The target is an insect (Hexapoda) Suppressor of forked domain-containing protein.

Target sequence: MTEERLHIDWGNDKLYRTQKLVEKNPYDLESWSLLLREAQTKHISEVRALYEHLIGIFPNASRYWRIYIEHEVNMLADEIQKL

Starting antibody Fv, numbered sequentially along each chain: VH: QVQLQESGPGLVKPSETLSLTCTVSGGPISSRISYLGWIRQPPGKGLEWIGSINYKGSTNYNPSLKSRVTISVDTSKNQFSLKMNSMTAADTAVYYCARLFKGLSDDPSGGEYLFIAYWGQGTLVTVSS VL: QSALTQPPSVSGAPGQRVAISCTGSSAIVRAGNPVHWYQQLPRTAPKLLIYGNDYRLSGVPDRFSGSQSGTSASLVITGLQPEDEADYFCQSDGSSFYGQVFGTGTKVTVL

Predicted complex (target, then binder):
């Protein structure tokens, strides 16, 4: 179940290995930083599961909630402008 | 792209039940931060929150309306609905469906908060005999 | 019930600065309970401008800014443009018993 929620197409073997590192140690903050930086370059639909997992592990980290929310709301604004 | 579209009757007789449906497109409604809500605005007046629901069916209603409001969600259709019993002329308003997001305050004394990220276009509901 | 009070109207000439206050009790407007802002153009639905006190949505001009201090929050529009003529509403969490609360609304007029 957890592995199904983290099926992300990174297109990069280093990032798949980095994801494995946070799966083994959820508190590996440097590995999380790498994944989150790359996640912000993707469409929200590709990475929503990563953000959901992140705030499940760190429910009191307002910075992580903000990264997730900003990706959702900023994609929304961009989509509206394209109409 | 996320869109919300209200559907339902624009005219309701006094004492009857209003029934509105909102269809959410452009993204899933099943997430930890997603809430769905209804807001209304009488002509020329301010906004009044009616209530919200999450994808698990947990609801929160405006206490002044709670006795006559039911909000429900159908995640398989990406739809949610509003039923409001015992309509009167005072209930004439534009009704908006909305997609809300839950955030967490930066301040240590704070907690979770909700804001409206998407508003539907609104539908005028007139209560008249 | 309006737990958040805004001035009914404010006005300014193009290029000027206007500020809209959103005030309430210390139970509602306080650190830890952020204020959000919406613009409603005539005969349209509101749209989100700012959430979490000061987080501006992508695509919203940077002449819009938000802040909160004490029991008051503020939306500031600098370099006022004719298209900014609209109604503006603040909103925050009321309590677990009251849900969401909206401000009384402010009409911005561009002279």
């Amino acid at each position: 179940m957890t592995e199904e929620r983290l099926h992300i197409d990174w297109g990069n073997d280093k990032l798949y290995r980095t994801q494995k590192l946070v799966e083994k140690n959820p508190y590996d903050l440097e590995s999380w930083s790498l994944l989150l930086r790359e996640a912000q370059t993707k469409h929200i639909s590709e990475v929503r599961a990563l953000y959901e997992h992140l705030i499940g592990i760190f429910p009191n980290a307002s910075r992580y909630w903000r990264i997730y929310i900003e990706h959702e709301v900023n994609m929304l604004a961009d989509e509206i402008q394209k109409l | 792209q996320v869109q919300l579209q209200e559907s339902g009757p624009g005219l309701v007789k006094p004492s009857e039940t209003l029934s509105l449906t909102c269809t959410v497109s452009g993204g899933p409604i099943s997430s930890r931060i997603s809430y769905l809500g209804w807001i209304r605005q009488p002509p020329g007046k301010g906004l009044e929150w009616i209530g919200s629901i999450n994808y698990k069916g947990s609801t929160n209603y405006n206490p002044s309306l709670k006795s006559r409001v039911t909000i429900s969600v159908d995640t398989s259709k990406n739809q949610f609905s509003l039923k409001m019993n015992s309509m009167t002329a005072a209930d004439t308003a534009v009704y908006y469906c909305a997609r809300l997001f839950k955030g967490l305050s930066d301040d240590p004394s704070g907690g979770e908060y909700l804001f409206i990220a998407y508003w539907g276009q609104g539908t005028l509901v007139t209560v008249s005999s | 019930q309006s737990a958040l009070t805004q001035p009914p109207s404010v006005s300014g000439a193009p290029g000027q600065r206007v500020a809209i206050s959103c005030t309430g009790s210390s139970a509602i407007v306080r650190a830890g309970n952020p204020v959000h802002w919406y613009q409603q153009l005539p005969r349209t639905a509101p749209k989100l401008l700012i959430y979490g006190n000061d987080y501006r949505l992508s695509g919203v001009p940077d002449r819009f800014s938000g802040s909160q201090s004490g029991t008051s929050a503020s939306l500031v529009i600098t370099g006022l443009q004719p298209e900014d003529e609209a109604d503006y509403f603040c909103q925050s969490d009321g309590s677990s018993f009251y849900g969401q609360v909206f401000g009384t609304g402010t009409k911005v007029t561009v002279l």

All structures and effects described here are a model's predictions, plausible but untested by experiment.

## Design 1

In the starting baseline, heavy-chain R32 forms a salt bridge with target E52, F101 rests on target E72 and V73, L104 on target N60, S62 and W65, and Y118 on target L76. What does R32V+F101N+L104S+Y118M do?

It comes out far behind in the prediction, with no reliable pose. Losing a charge pair and several large nonpolar surfaces at once probably leaves too little to hold the target.

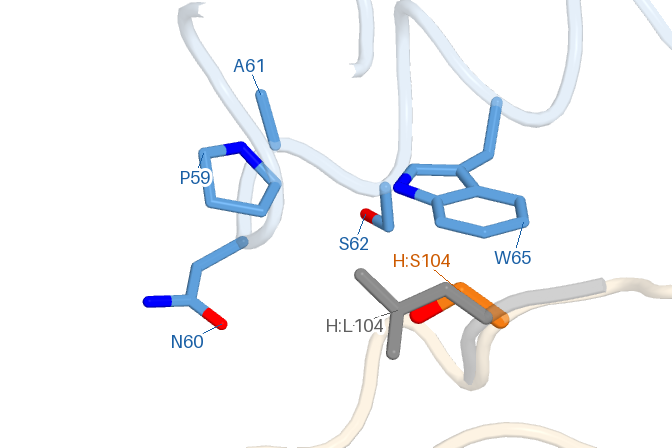
Heavy-chain L104S overlaid on the baseline pose near target N60, S62 and W65, with the old side chain gray, the new orange and the target blue. Each close-up shows one of several predicted models, with close polar atoms joined by dashes; the text follows the consensus of the predictions, so the two can differ.

## Design 2

Heavy-chain R32 pairs with target E52, while D106 hydrogen-bonds to target S62 and pairs with target R66. How does R32Q+D106H fare?

The modelled interface improves, and this becomes the baseline. Both salt bridges go, but H106 still bonds to S62, and Q32 hydrogen-bonds to both the side chain and backbone of E52. Glutamine's neutral amide may compensate for the lost charge.

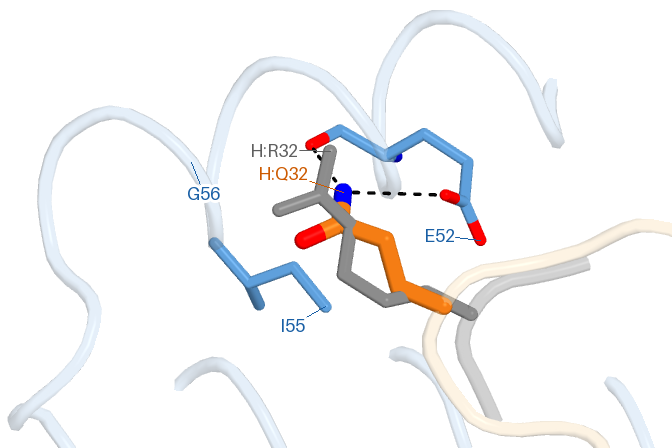
Heavy-chain R32Q beside target E52, I55 and G56.

## Design 3

Heavy-chain S31 grazes target E52 and Y68, and L104 lies against target N60, S62 and W65. What follows from S31T+L104F?

The modelled interaction gets much weaker. T31 remains peripheral, F104 keeps only W65, and light-chain Y51 and Y55 lose their packing on target I69, E70 and R66. A rigid ring may fit poorly here and shift the whole antibody.

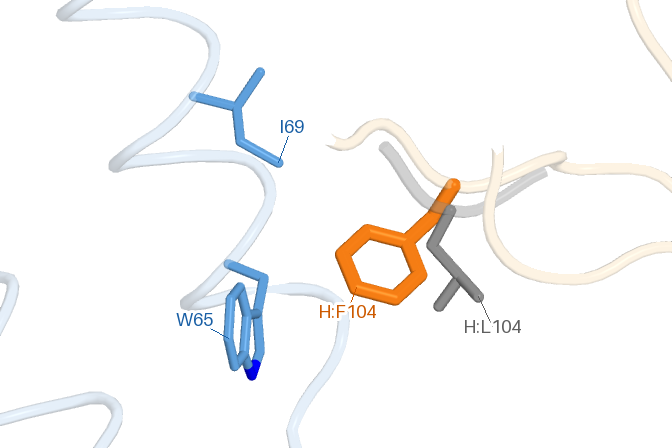
Heavy-chain L104F near target W65 and I69, with the old binder overlaid on the new pose.

## Design 4

Heavy-chain S31 and L104 sit as before, and light-chain G99 has no lasting target contact. What about heavy-chain S31T+L104I with light-chain G99I?

This design comes out ahead in the prediction and is carried forward. T31 packs on target E52, I104 keeps all of leucine's partners, and I99 stays off the target. Since design 3 shares S31T, the contrast suggests that 104 prefers an aliphatic side chain, though G99I may contribute.

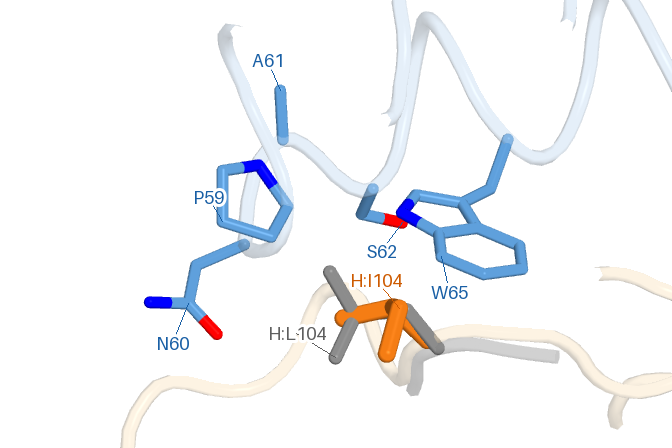
Heavy-chain L104I beside target N60, S62 and W65.

## Design 5

Heavy-chain P28 touches target R48, Q32 hydrogen-bonds to target E52, and Y118 bonds to the backbone of target E72. Does P28R+Q32L+Y118W help or hurt?

It is predicted to destabilize the complex. W118 finds target V73 and L76, but L32 retains only its backbone bond to E52, and R28 lies against the like-charged R48. Lost hydrogen bonds and repulsion plausibly outweigh the added packing.

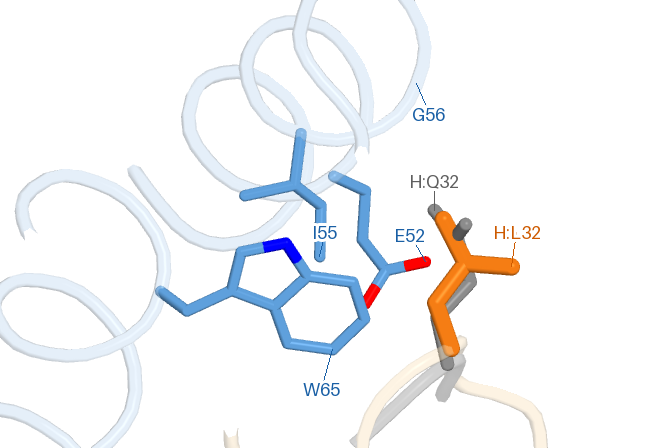
Heavy-chain Q32L beside target E52 and I55.

## Design 6

Heavy-chain Q32 bonds to target E52 and I104 touches target N60, S62 and W65, while I29 and S109 make no stable contact. Where does I29L+Q32R+I104F+S109G land?

The modelled interface deteriorates sharply. R32 restores the salt bridge, but F104 touches only S62, and light-chain Y51 loses a hydrogen bond to target E70. Phenylalanine is again the suspect.

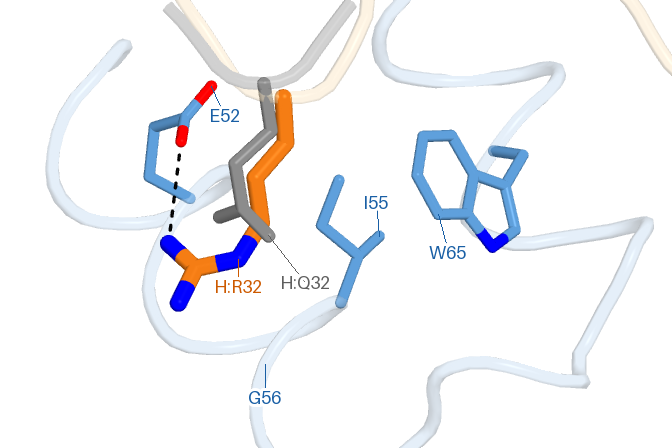
Heavy-chain Q32R beside target E52, I55 and W65.

## Design 7

Heavy-chain Q32 holds target E52, heavy-chain H106 now only brushes target S62, and light-chain N33 has no steady partner. What happens with heavy-chain Q32R+H106D and light-chain N33L?

The prediction is essentially level, so the baseline stays. R32 pairs with E52 and reaches target G56, D106 bonds to S62, and L33 remains uninvolved. Arginine and glutamine both appear able to satisfy E52.

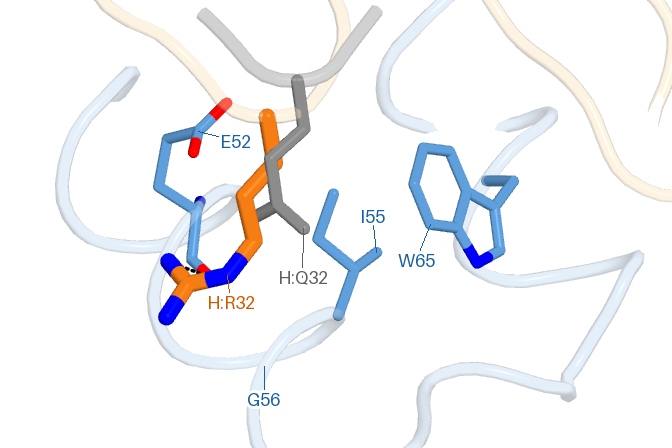
Heavy-chain Q32R with target E52, I55 and G56.

## Design 8

With heavy-chain Q32 on target E52 and I104 on target N60, S62 and W65, what does Q32R+I104F do alone?

It falls far behind in the prediction. R32 forms its salt bridge, but F104 misses N60, and light-chain Y51 and Y55 lose contacts with target I69, E70 and R66. Because design 7 tolerates Q32R, the ring at 104 is the likely cause.

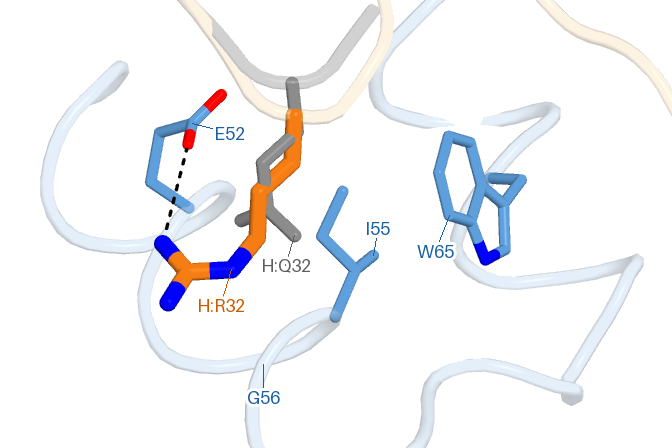
Heavy-chain Q32R near target E52, G56 and W65.

## Design 9

Heavy-chain R99 has no persistent target contact, and light-chain L57 just reaches target N74. How does heavy-chain R99L with light-chain L57E turn out?

The pair is predicted to destabilize the complex severely, and no dependable pose emerges. The old contacts do not explain this. R99 might support its loop, or glutamate might sit badly near nonpolar target V73.

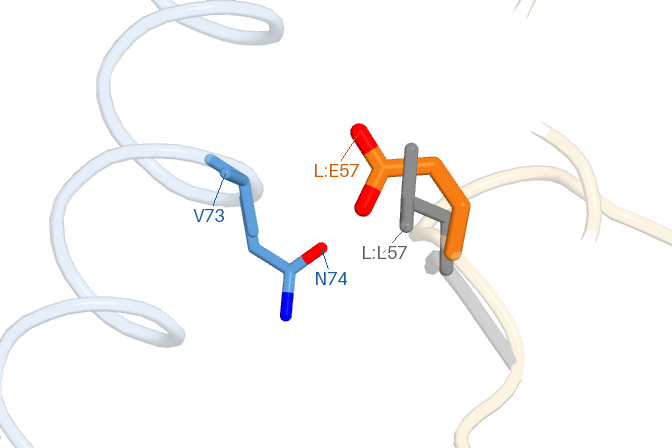
Light-chain L57E overlaid on the baseline pose near target V73 and N74.

## Design 10

Heavy-chain F101 packs on target E72 and V73, H106 brushes target S62, Y118 bonds to the target E72 backbone, and L36 has no regular partner. What comes of L36W+F101L+H106D+Y118T?

The modelled interaction gets stronger, giving a new baseline. D106 bonds to S62, yet L101 only skims the target, and W36 and T118 make no lasting contact. Heavy-chain I33 gains a backbone bond to target E52 and packing on target I69. The antibody may settle more favorably, but no single change can be credited.

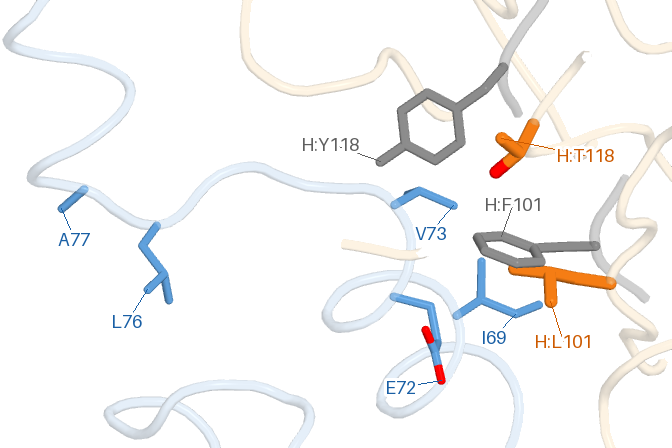
Heavy-chain F101L+Y118T near target I69, E72, V73 and L76.

## Design 11

Heavy-chain G26 grazes target R48, and F115 rests on target I69. What is the effect of G26D+F115Y?

The modelled interface deteriorates markedly. D26 finds no partner, and Y115 stays on I69. Hydrogen bonds from heavy-chain I33 to target E52 and light-chain S58 to target N74 disappear, although S58 gains one to target E79. Replacing a flexible glycine or adding a hydroxyl beside nonpolar I69 could disturb the fit.

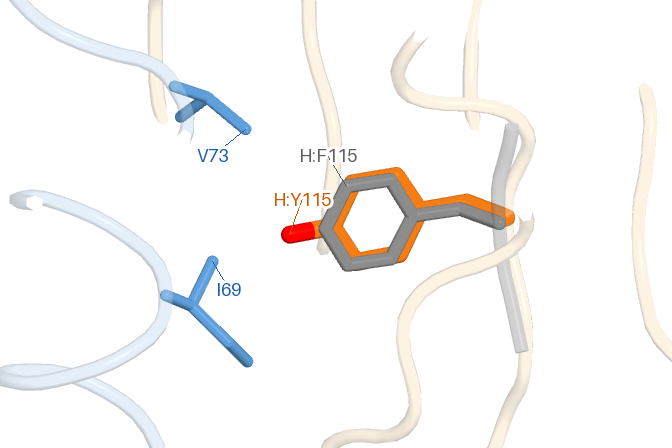
Heavy-chain F115Y beside target I69 and V73.

## Design 12

Heavy-chain G26 and S105 lightly touch target R48 and S62 respectively, Q32 bonds to target E52, and F115 covers target I69. How does G26W+Q32H+S105I+F115D compare?

The prediction puts it far behind, without a trustworthy pose. Aspartate is a poor partner for hydrophobic I69, though the other changes could also be responsible.

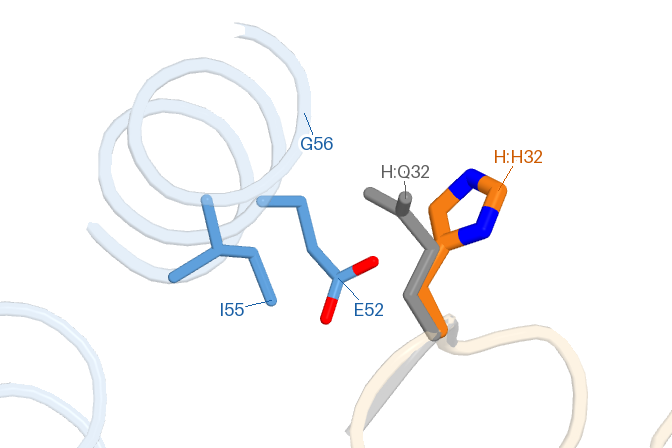
Heavy-chain Q32H overlaid on the baseline pose near target E52, I55 and G56.

## Design 13

Heavy-chain I33 packs on target W65, Y68 and I69 and bonds to target E52 through its backbone. L101 skims target I69, E72 and V73, and F115 sits on I69. What does I33V+L101F+F115W bring?

The modelled interaction weakens greatly. F101 and W115 add packing, but V33 lacks the E52 bond, heavy-chain T31 leaves E52, and light-chain Y51 leaves I69. The larger rings may displace their neighbors, or valine may be too short.

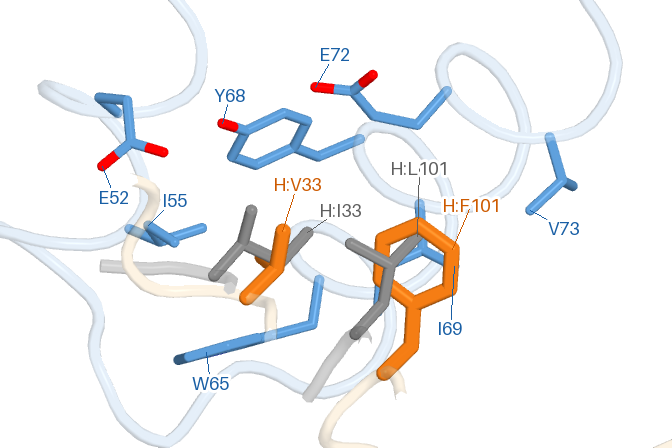
Heavy-chain I33V+L101F among target E52, W65, Y68, I69, E72 and V73.

## Design 14

Heavy-chain I104 packs on target S62 and W65, and D106 bonds to S62. Light-chain S58 bonds to target N74 and the backbone of target M75. What of heavy-chain I104D+D106Y with light-chain S58T?

These changes are predicted to destabilize the complex substantially. Y106 bonds to the S62 backbone, but D104 loses steady contact and T58 loses M75. A short, charged side chain probably cannot replace isoleucine against tryptophan.

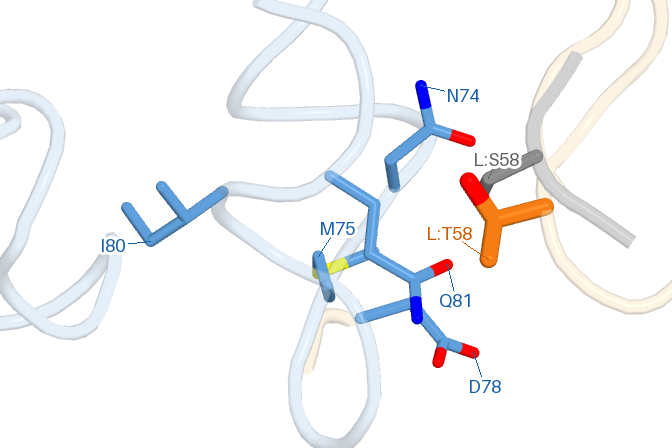
Light-chain S58T beside target N74 and M75.

## Design 15

Heavy-chain I33 spans target E52, W65, Y68 and I69, K102 lies on W65, and G103 grazes W65 and I69. How does I33V+K102L+G103N do?

It finishes well behind in the prediction. L102 keeps W65 and N103 packs on I69, but V33 again lacks the backbone bond to E52. That loss may matter, as may a loop shape that needs glycine.

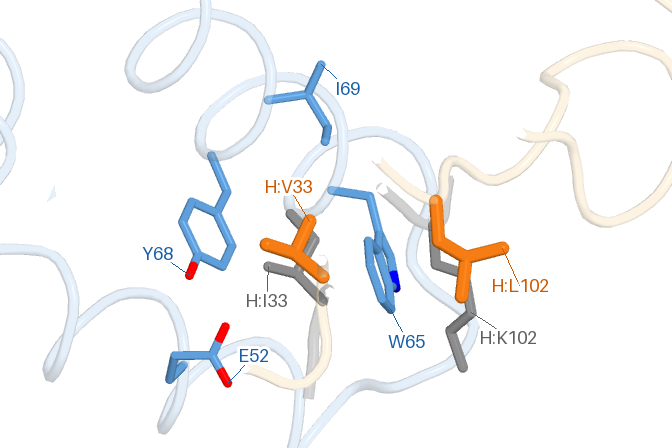
Heavy-chain I33V+K102L near target E52, W65, Y68 and I69.

## Design 16

Light-chain Y51 packs on target I69 and E70 and bonds to E70, while light-chain L57 touches target V73. Heavy-chain G103 and S105 make glancing contacts. What results from heavy-chain G103Y+S105N with light-chain Y51L+L57V?

The modelled interface deteriorates steeply. Y103 packs on I69 and V57 keeps V73, but N105 has no partner and L51 scarcely reaches I69. Leucine cannot supply tyrosine's hydrogen bond, which likely contributes.

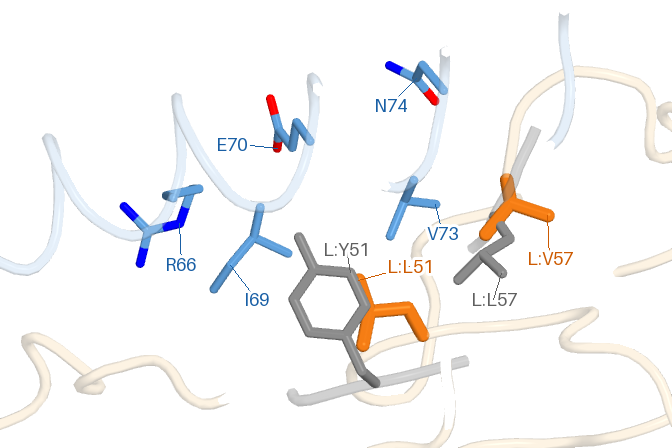
Light-chain Y51L+L57V near target I69, E70 and V73.

## Design 17

Heavy-chain T31 packs on target R48 and E52, heavy-chain F115 touches target I69, and light-chain S58 bonds to target N74 and M75. What happens with heavy-chain T31G+F115Y and light-chain S58R?

The modelled interaction gets far weaker, and the pose is uncertain. Glycine removes packing and arginine may not fit serine's close hydrogen bonds, while F115Y shares suspicion from design 11.

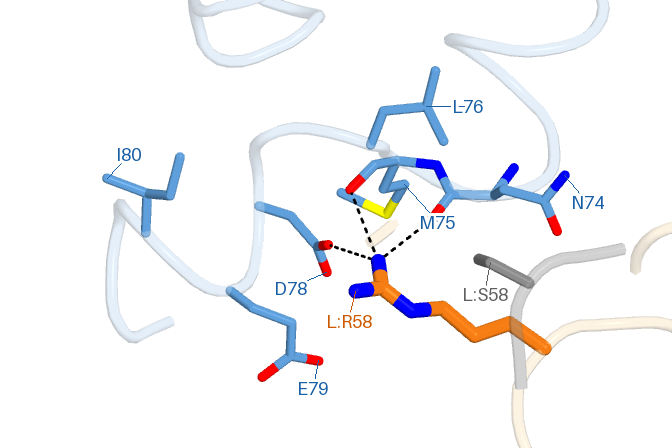
Light-chain S58R overlaid on the baseline pose near target N74, M75 and E79.

## What the predictions favor

Design 10 is the overall best, far ahead of the start in the prediction. It carries heavy-chain S31T+R32Q+L36W+F101L+L104I+Y118T and light-chain G99I.

Final sequence: VH: QVQLQESGPGLVKPSETLSLTCTVSGGPISTQISYWGWIRQPPGKGLEWIGSINYKGSTNYNPSLKSRVTISVDTSKNQFSLKMNSMTAADTAVYYCARLLKGISDDPSGGEYLFIATWGQGTLVTVSS VL: QSALTQPPSVSGAPGQRVAISCTGSSAIVRAGNPVHWYQQLPRTAPKLLIYGNDYRLSGVPDRFSGSQSGTSASLVITGLQPEDEADYFCQSDGSSFYIQVFGTGTKVTVL

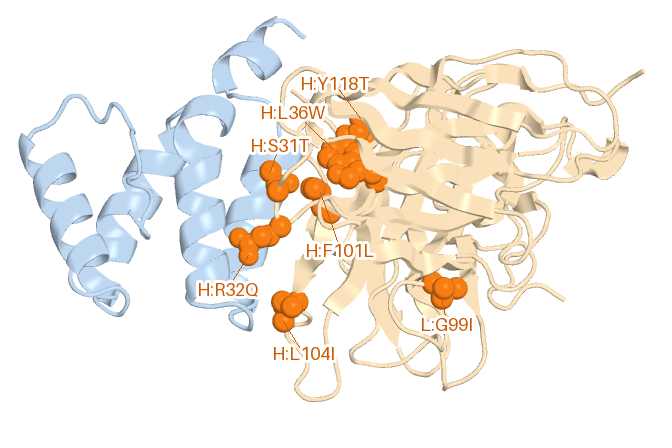
The final complex, with the target pale blue, the binder pale orange and side chains that differ from the start as orange spheres.

The predictions favor nonpolar cover for target W65, Y68 and I69, supplied by isoleucine at heavy-chain 33, leucine or isoleucine at 104, and phenylalanine at 115. Around this patch they favor polar partners: heavy-chain glutamine or arginine at 32 for target E52, heavy-chain D106 for target S62, light-chain Y51 for target E70, and light-chain S58 for target N74 and M75. Heavy-chain R99 pairs with target E72 in the final model, despite lying near the like-charged target R48.

The clearest thing to avoid is phenylalanine at heavy-chain 104. Small polar residues there, valine at heavy-chain 33, and replacements for heavy-chain F115 or G103 also appear only in designs that fall behind, though always alongside other changes.